Mutating a minibinder against dTDP-4-dehydrorhamnose 3,5-epimerase

The target is dTDP-4-dehydrorhamnose 3,5-epimerase, represented by this sequence: MPEFNDAAKAAYSVQDYSARSKIEGLEIVELRRFNDDGGAMTELGRLDGGKLQGLPGFEVRQVNYSVMEPLAIKAFHMHKRQTDVWYVPPTDKILLCVGDVRKGSPTEGVVQRLVLGDTRSMLVRIPPGVAHGAKNLRPATPSVIVYFVDVQFSTDEHCDEGRLPWDHFGASVWDVERG

The starting binder is: MSERERIARAYRELEALERIARSVASPELRERFDRNLDEVVERMKERIREVLSSREGFYRLDLTFDLVKDEIWIRFFFREDDEFPEEVIKLKIR

Predicted starting complex, target first:
């Protein structure tokens, strides 16, 4: 087996292809696609008494449909009480960036980047206290985010729409990684 | 993008929200959709046309279906960097 020189050893890593969460309470649920002669169907979820089956403890209050223009960045949002569940159609491509800013969390300070859509269908559950933002990676076409939330939007004193600057974790989190 | 193209895009986005809402609806809520949502969607299309016909250039909209209030909201943004909508329309599904 070849032995790497010192410069290579210092930089060496094995590629990690896992799409697993690295942040406590953030969940990734793969969705099944059902194909036939006429096309395809993906169930995003089933509601039972307002609760989304497959994500226990999550009660849907709103369904939002948000359109991101090419290369747009919308970041960062966070909530003290609200859980978000995100879905991006497999025809679209969104870079999700999440950062755990919860004091005392086992994953406090972890920043994770996830590509949503891009031929995959999944739900991402983002718990309260986790900062989240998105970039549309498509250079000429809008991308869609569908998200379910368990707290109704409010603009009064009960507003749960926290913000951090878009570059709070460094502007480079939005750069396309070199492969 | 022409006015006609902007309106057509917004119509497709509204119709996509309707399909998504129906896909997650309980049987009881789906029946209410069948009775009322089509009327609300058509009223929303009329409002979209009115707003977009009075404005030129960039627009972005966010769509919300509030499952507790049975309302559809449209929030219009006319600048790329706007954090707050310039126009908000709410219509109730009965």
């Amino acid at each position: 087996m070849p032995e790497f020189n010192d410069a290579a050893k210092a930089a060496y890593s094995v590629q990690d292809y896992s799409a697993r969460s690295k942040i406590e309470g953030l969940e990734i649920v793969e969705l099944r696609r059902f194909n036939d002669d006429g096309g395809a169907m993906t169930e995003l979820g089933r509601l039972d008494g307002g609760k989304l089956q497959g994500l226990p403890g999550f009660e849907v209050r709103q369904v939002n449909y948000s359109v991101m223009e090419p290369l747009a960045i919308k970041a960062f949002h966070m909530h003290k009480r609200q859980t978000d569940v995100w879905y991006v159609p497999p025809t679209d491509k969104i870079l999700l960036c999440v950062g755990d800013v919860r004091k005392g969390s086992p994953t406090e300070g972890v920043v994770q980047r996830l590509v949503l859509g891009d031929t995959r269908s999944m739900l991402v559950r983002i718990p309260p206290g986790v900062a989240h933002g998105a970039k549309n990676l498509r250079p000429a076409t809008p991308s869609v985010i569908v998200y379910f939330v368990d707290v109704q939007f409010s603009t009064d004193e009960h507003c749960d729409e926290g913000r951090l600057p878009w570059d709070h974790f460094g502007a480079s989190v939005w750069d396309v990684e070199r492969g | 993008m022409s006015e006609r193209e902007r309106i057509a895009r917004a119509y497709r986005e509204l119709e996509a929200l309707e399909r998504i809402a129906r896909s997650v609806a309980s049987p009881e809520l789906r029946e209410r959709f069948d009775r009322n949502l089509d009327e609300v969607v058509e009223r929303m299309k009329e409002r979209i046309r009115e707003v977009l016909s009075s404005r030129e250039g960039f627009y972005r909209l966010d769509l919300t279906f509030d499952l507790v209030k049975d309302e559809i909201w449209i929030r219009f943004f006319f600048r790329e960097d706007d954090e707050f909508p310039e126009e908000v329309i709410k219509l109730k599904i009965r």

Every structure and outcome described here is a computer prediction, not a measurement.

What does V68K+W73F do to the starting binder?

It ranks worse. Binder V68, in a loop, lies against target R61 and Q152, while W73 in the binder's second strand grazes target F153. The variant cannot be placed reliably on the target. A lysine near an arginine might be repelled, but the two mutations are not tested separately.

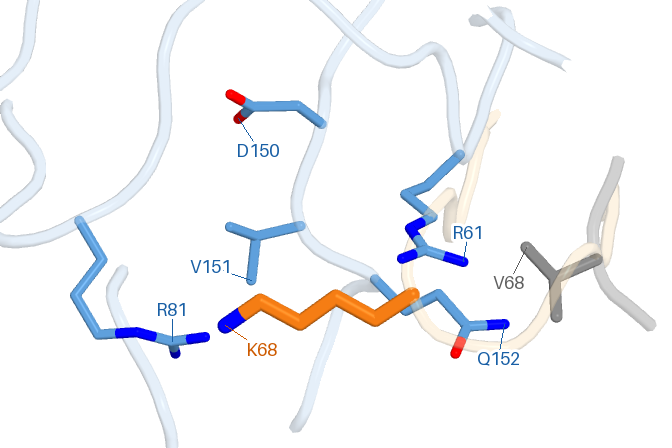
V68K overlaid on the parent's pose near target R61 and Q152, with the old side chain gray, the new one orange and target residues blue. These views use one predicted model apiece and draw its polar contacts as dashes; the text follows the consensus of the predictions, so the two can differ.

How does R9K+R60W+V68L fare?

This variant ranks worse, and its binding position is uncertain. In the parent sequence, R9 in the first helix forms a salt bridge with target E69, and R60 in the first strand sits near the like-charged target K74. Removing that repulsion may not make up for a bulky tryptophan, a shorter salt-bridge partner and a larger residue at binder position 68.

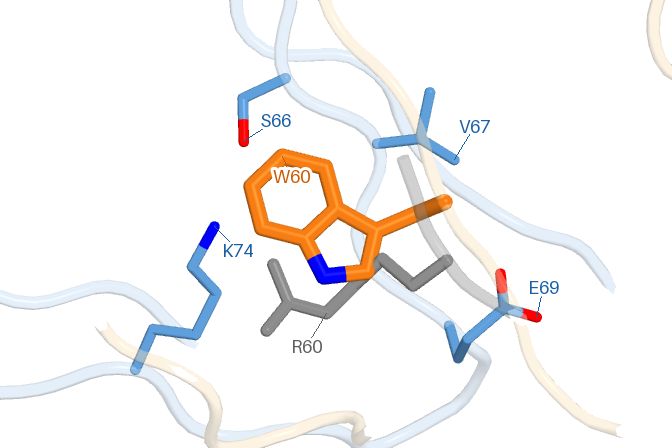
R60W overlaid on the parent's pose, with target S66, V67, E69 and K74.

What happens with E13K+F58H?

The pair ranks worse. The binder's helical E13 rests on target Y65 and V67, and its loop residue F58 on target E69. One mutation reverses a charge and the other makes a ring more polar. Either could disturb this patch, but there is no dependable model of the new contacts.

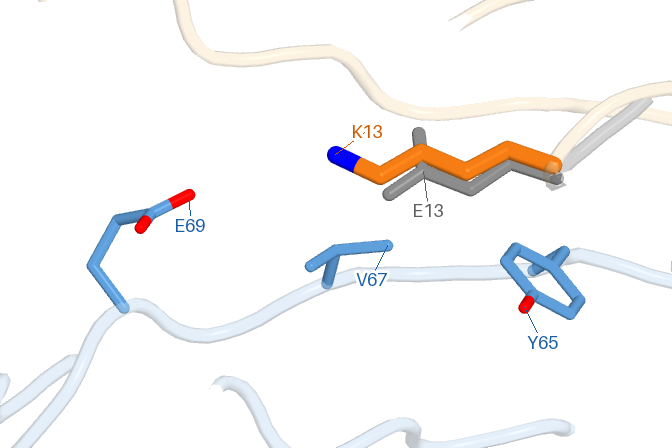
E13K beside target Y65, V67 and E69.

Where does L17Y+K69T stand?

It ranks worse, with no clear placement. Binder L17 leans from the first helix onto target Y65, whereas the binder's loop residue K69 only brushes target Q152. Crowding by the larger tyrosine is one possible cause.

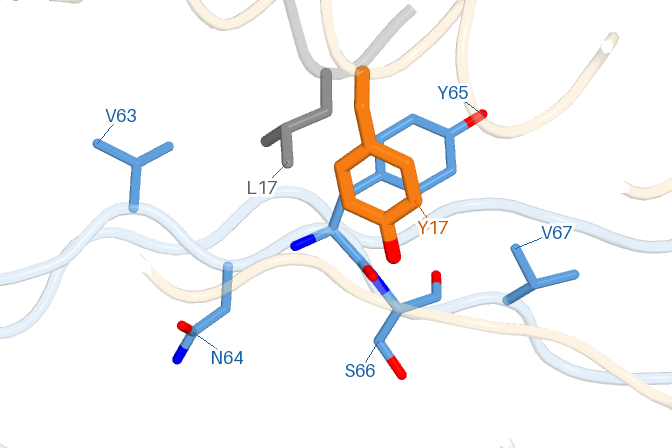
L17Y overlaid on the parent's pose, along target V63 to V67.

What comes of E13D+D62E?

This variant ranks better and becomes the parent sequence. The shorter binder D13 gives up target V67 but stays against target Y65 and gains a hydrogen bond to it. In the binder's first strand, E62 still touches target S66, trading a hydrogen bond there for a salt bridge with target K74. Both mutations preserve charge, so side-chain reach probably matters, though neither can be credited alone.

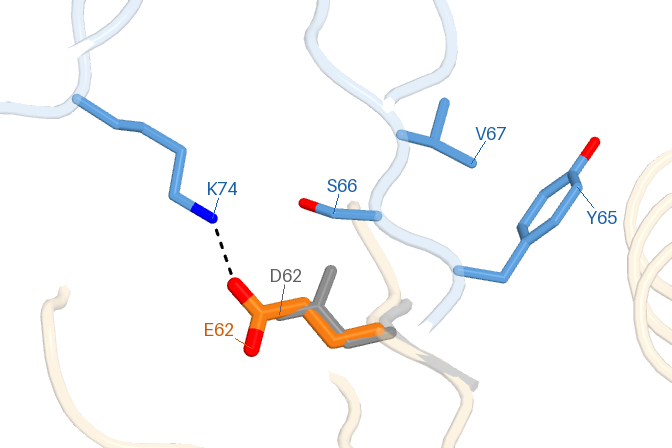
D62E with target Y65, S66, V67 and K74.

How does S23A+L61V compare?

It ranks far worse and yields no trustworthy complex. Binder S23 in the first helix only skims target G45, and binder L61 in the first strand has marginal contact with target Y65, S66 and V67. Such light contacts do not explain so large a drop.

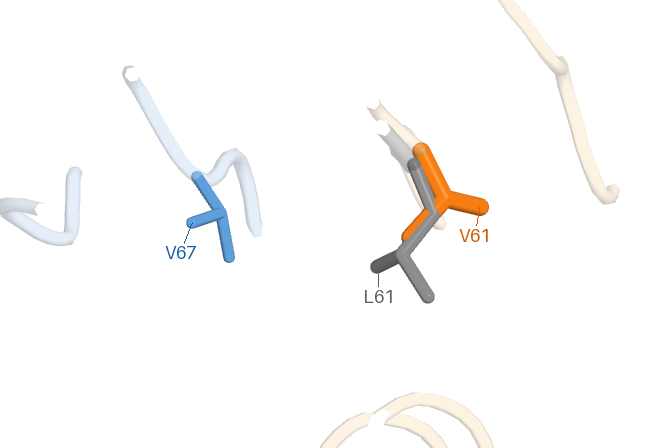
L61V next to target V67.

What is the effect of S23K+E62N?

The result ranks far worse. A neutral asparagine cannot keep binder E62's salt bridge to target K74, and lysine puts a long, charged chain where a small serine approaches target G45. With the variant's position unresolved, the cause stays open.

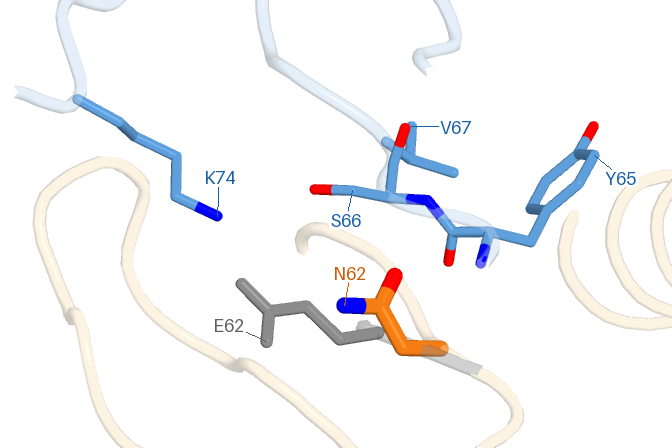
E62N overlaid on the parent's pose, near target S66 and K74.

And L61D+F65K?

These mutations rank far worse, leaving no reliable binding geometry. Both replace hydrophobic residues with charged ones in the binder's first strand, where F65 makes a backbone hydrogen bond with target V63. That bond needs no particular side chain, so the charges may instead unsettle the packing that holds the strand in place.

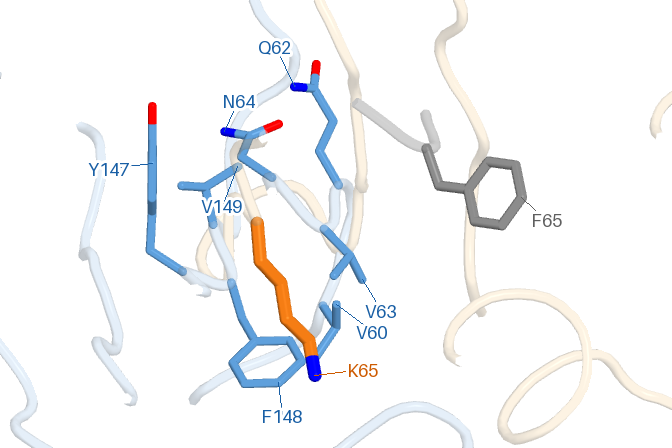
F65K overlaid on the parent's pose, with target residues including V60, V63 and F148.

What does D13E+F58D bring?

It ranks worse. Back at glutamate, binder position 13 regains target V67 but loses its hydrogen bond to target Y65. Binder D58 finds no lasting contact where phenylalanine lay against target E69, perhaps because the two acids repel. Binder E62, V68 and W73 also lose their packing against target S66, Q152 and F153, respectively.

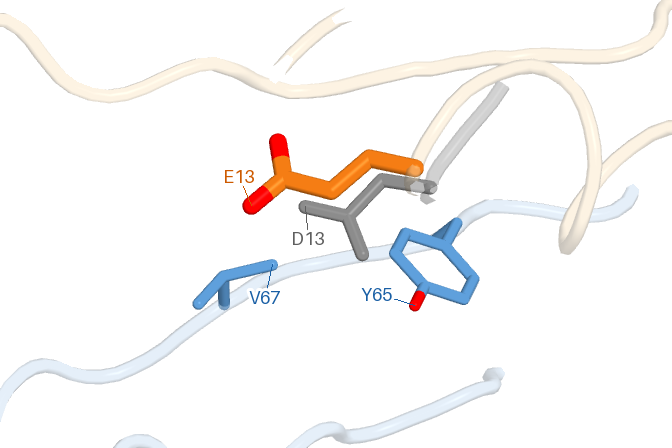
D13E beside target Y65 and V67.

How does the binder respond to I20W+E83W?

It ranks far worse and cannot be positioned with confidence. In the parent sequence, helical I20 nestles against target Y65 and V146, and loop residue E83 forms a salt bridge with target R163. Tryptophan may be too large for the first site, and it lacks the charge used at the second.

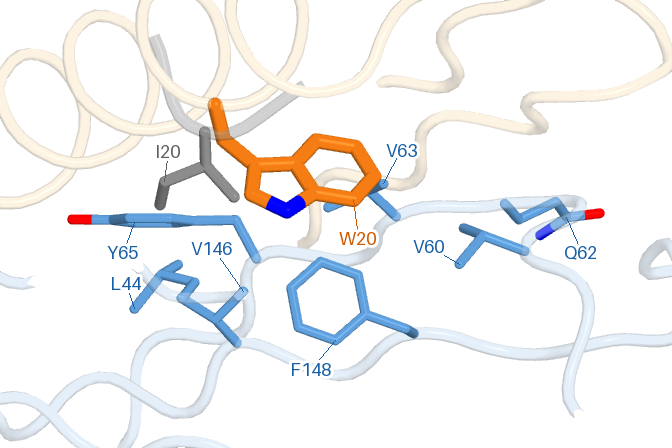
I20W overlaid on the parent's pose, with target residues including Y65, V146 and F148.

What about L61I+E62T?

This pair ranks worse, and its contacts are uncertain. Both new side chains branch close to the backbone, which generally suits a strand. Threonine cannot form binder E62's salt bridge with target K74, however, and may gain nothing in exchange here. The isoleucine could also contribute.

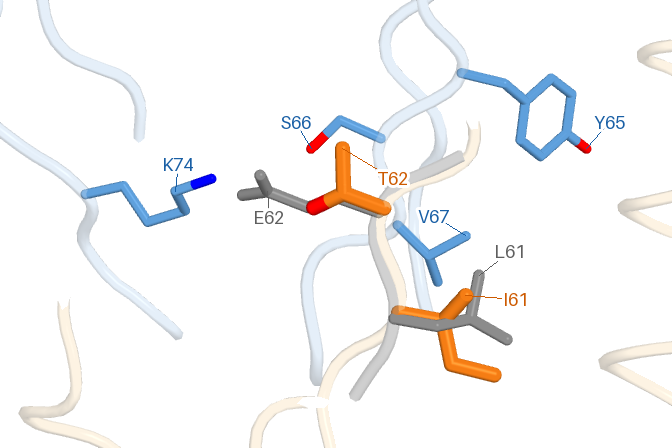
E62T and L61I with target Y65, S66, V67 and K74.

Where does F58N+L63W+T64S land?

It ranks worse, without a settled placement. In the binder's first strand, L63 pairs its backbone with target Y65 and lies against it, while T64 touches target Q62 and hydrogen-bonds to target N64. Enlarging one and trimming the other could spoil that fit, as could removing binder F58's ring from beside target E69.

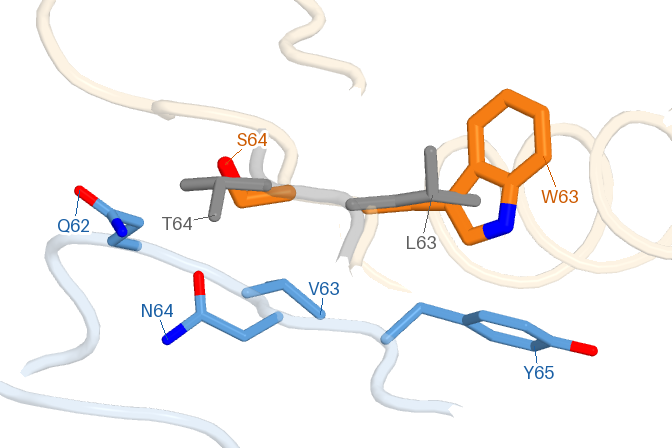
T64S and L63W along target Q62 to Y65.

What follows from S23A+E62H+F65L?

The variant ranks far better and is the new parent sequence. Binder H62 exchanges target S66 and K74 for packing and a hydrogen bond with target Y147, a pairing that suits a polar ring. Binder L65 keeps the backbone bond to target V63, and binder A23 lightly touches target L44, G45 and L47.

Elsewhere, binder V24 gains a backbone hydrogen bond with target G50, while binder L17 and T64 stop packing against target Y65 and N64, respectively. The interface seems to resettle, and no single mutation can claim the gain. S23A also appears in a far worse variant, so its companions evidently matter.

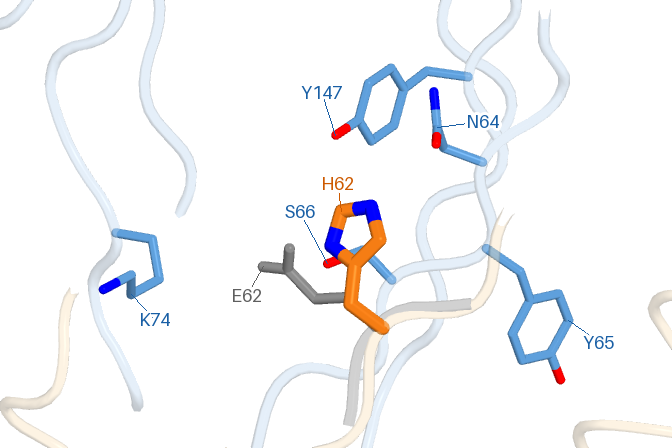
E62H with target N64, Y65, S66, K74 and Y147.

How does R9F+T64S turn out?

It ranks far worse. Binder R9 bridges to target E69 and touches target P142, whereas F9 holds no stable contact. Binder S64 keeps threonine's contacts with target Q62 and N64, making the lost arginine the likelier cause. Binder V24 also loses its bond to target G50, and binder D66 shifts its packing from target Q62 to Q152.

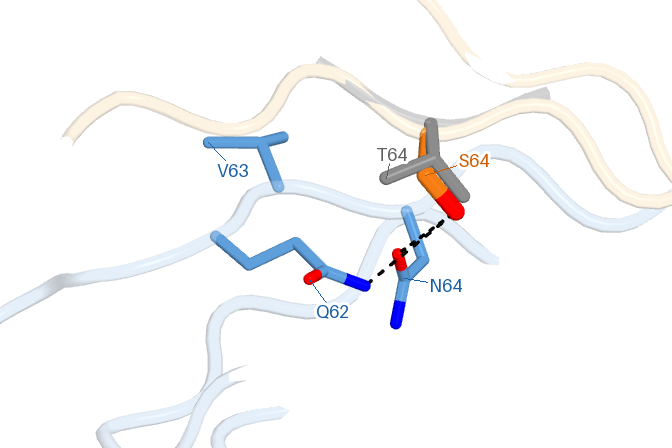
T64S beside target Q62, V63 and N64.

What happens with R9K+D13E+D66N?

Together they rank far worse, and no dependable complex emerges. In the parent sequence, R9 pairs with target E69, D13 hydrogen-bonds to target Y65, and the strand residue D66 hydrogen-bonds to target Q62 and Q152. The mutations look conservative, but such contacts depend on reach and on donor and acceptor placement, which may no longer match.

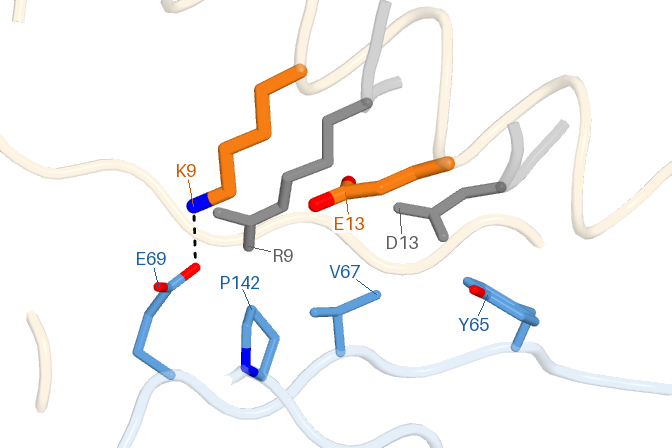
D13E and R9K with target Y65, V67, E69 and P142.

How does L61V+H62V fare?

It ranks better and is carried forward. Binder V61, like the leucine, only grazes target Y65 to V67. Binder V62 loses the hydrogen bond to target Y147 and keeps only faint contacts. The gains lie elsewhere: binder R60 and W73 now rest against target K74 and Q62, respectively, and binder R75 hydrogen-bonds to target N64. The valines may help the strand settle, but branching alone cannot explain it, given the poorer results of S23A+L61V and L61I+E62T in an earlier parent sequence.

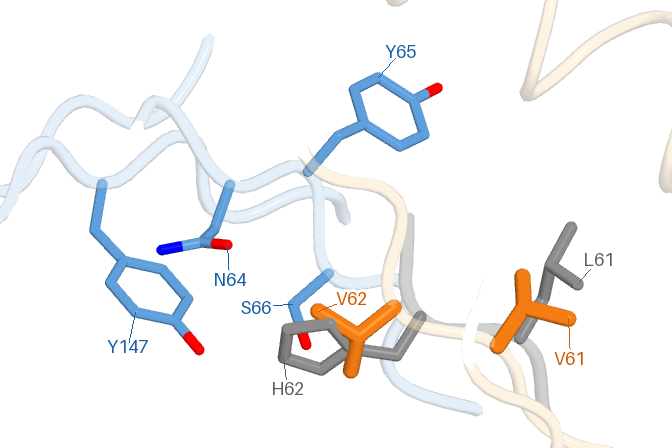
H62V and L61V with target N64, Y65, S66 and Y147.

Which design is best overall?

This last variant, carrying E13D+S23A+L61V+D62V+F65L relative to the start, ranks far better than the starting binder and has a confidently predicted interface. Its sequence is: MSERERIARAYRDLEALERIARAVASPELRERFDRNLDEVVERMKERIREVLSSREGFYRVVLTLDLVKDEIWIRFFFREDDEFPEEVIKLKIR

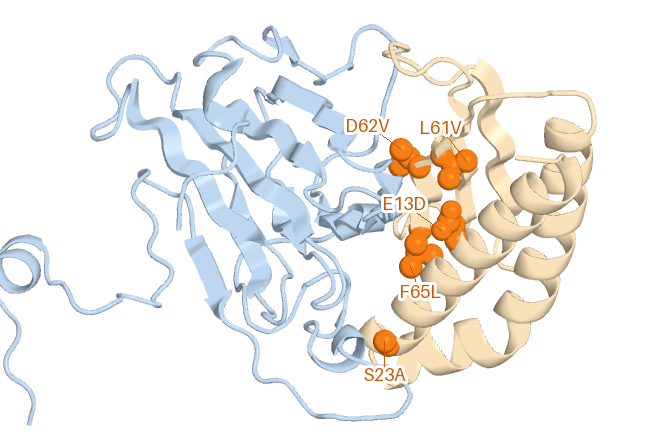
The whole final complex, with the target pale blue, the binder pale orange and side chains that differ from the start as orange spheres.

What does this target want from a binder?

The predictions favor backbone pairing along a target strand, with binder L63, L65 and L67 bonded to target Y65, V63 and R61. Between these leucines, polar side chains suit the surface: binder T64 hydrogen-bonds to target N64, and binder D66 to target Q62 and Q152. Binder V68 adds packing against target R61 and Q152, and binder W73 and R75 against target F153.

On the binder's helix, they favor arginine at 9 for target E69, a short hydrogen-bonding aspartate at 13 for target Y65, and aliphatic residues at 16, 20 and 24 to cover target Y65, M41, V146 and L47. Binder position 62 needs neither a salt bridge nor a side-chain hydrogen bond, and it is best judged together with positions 23, 61 and 65.

The predictions disfavor charges at binder positions 61 and 65, large aromatics at 17, 20 and 63, and replacing binder R9, F58 or V68. Each warning comes from combined mutations, so it identifies a suspect rather than a proven cause.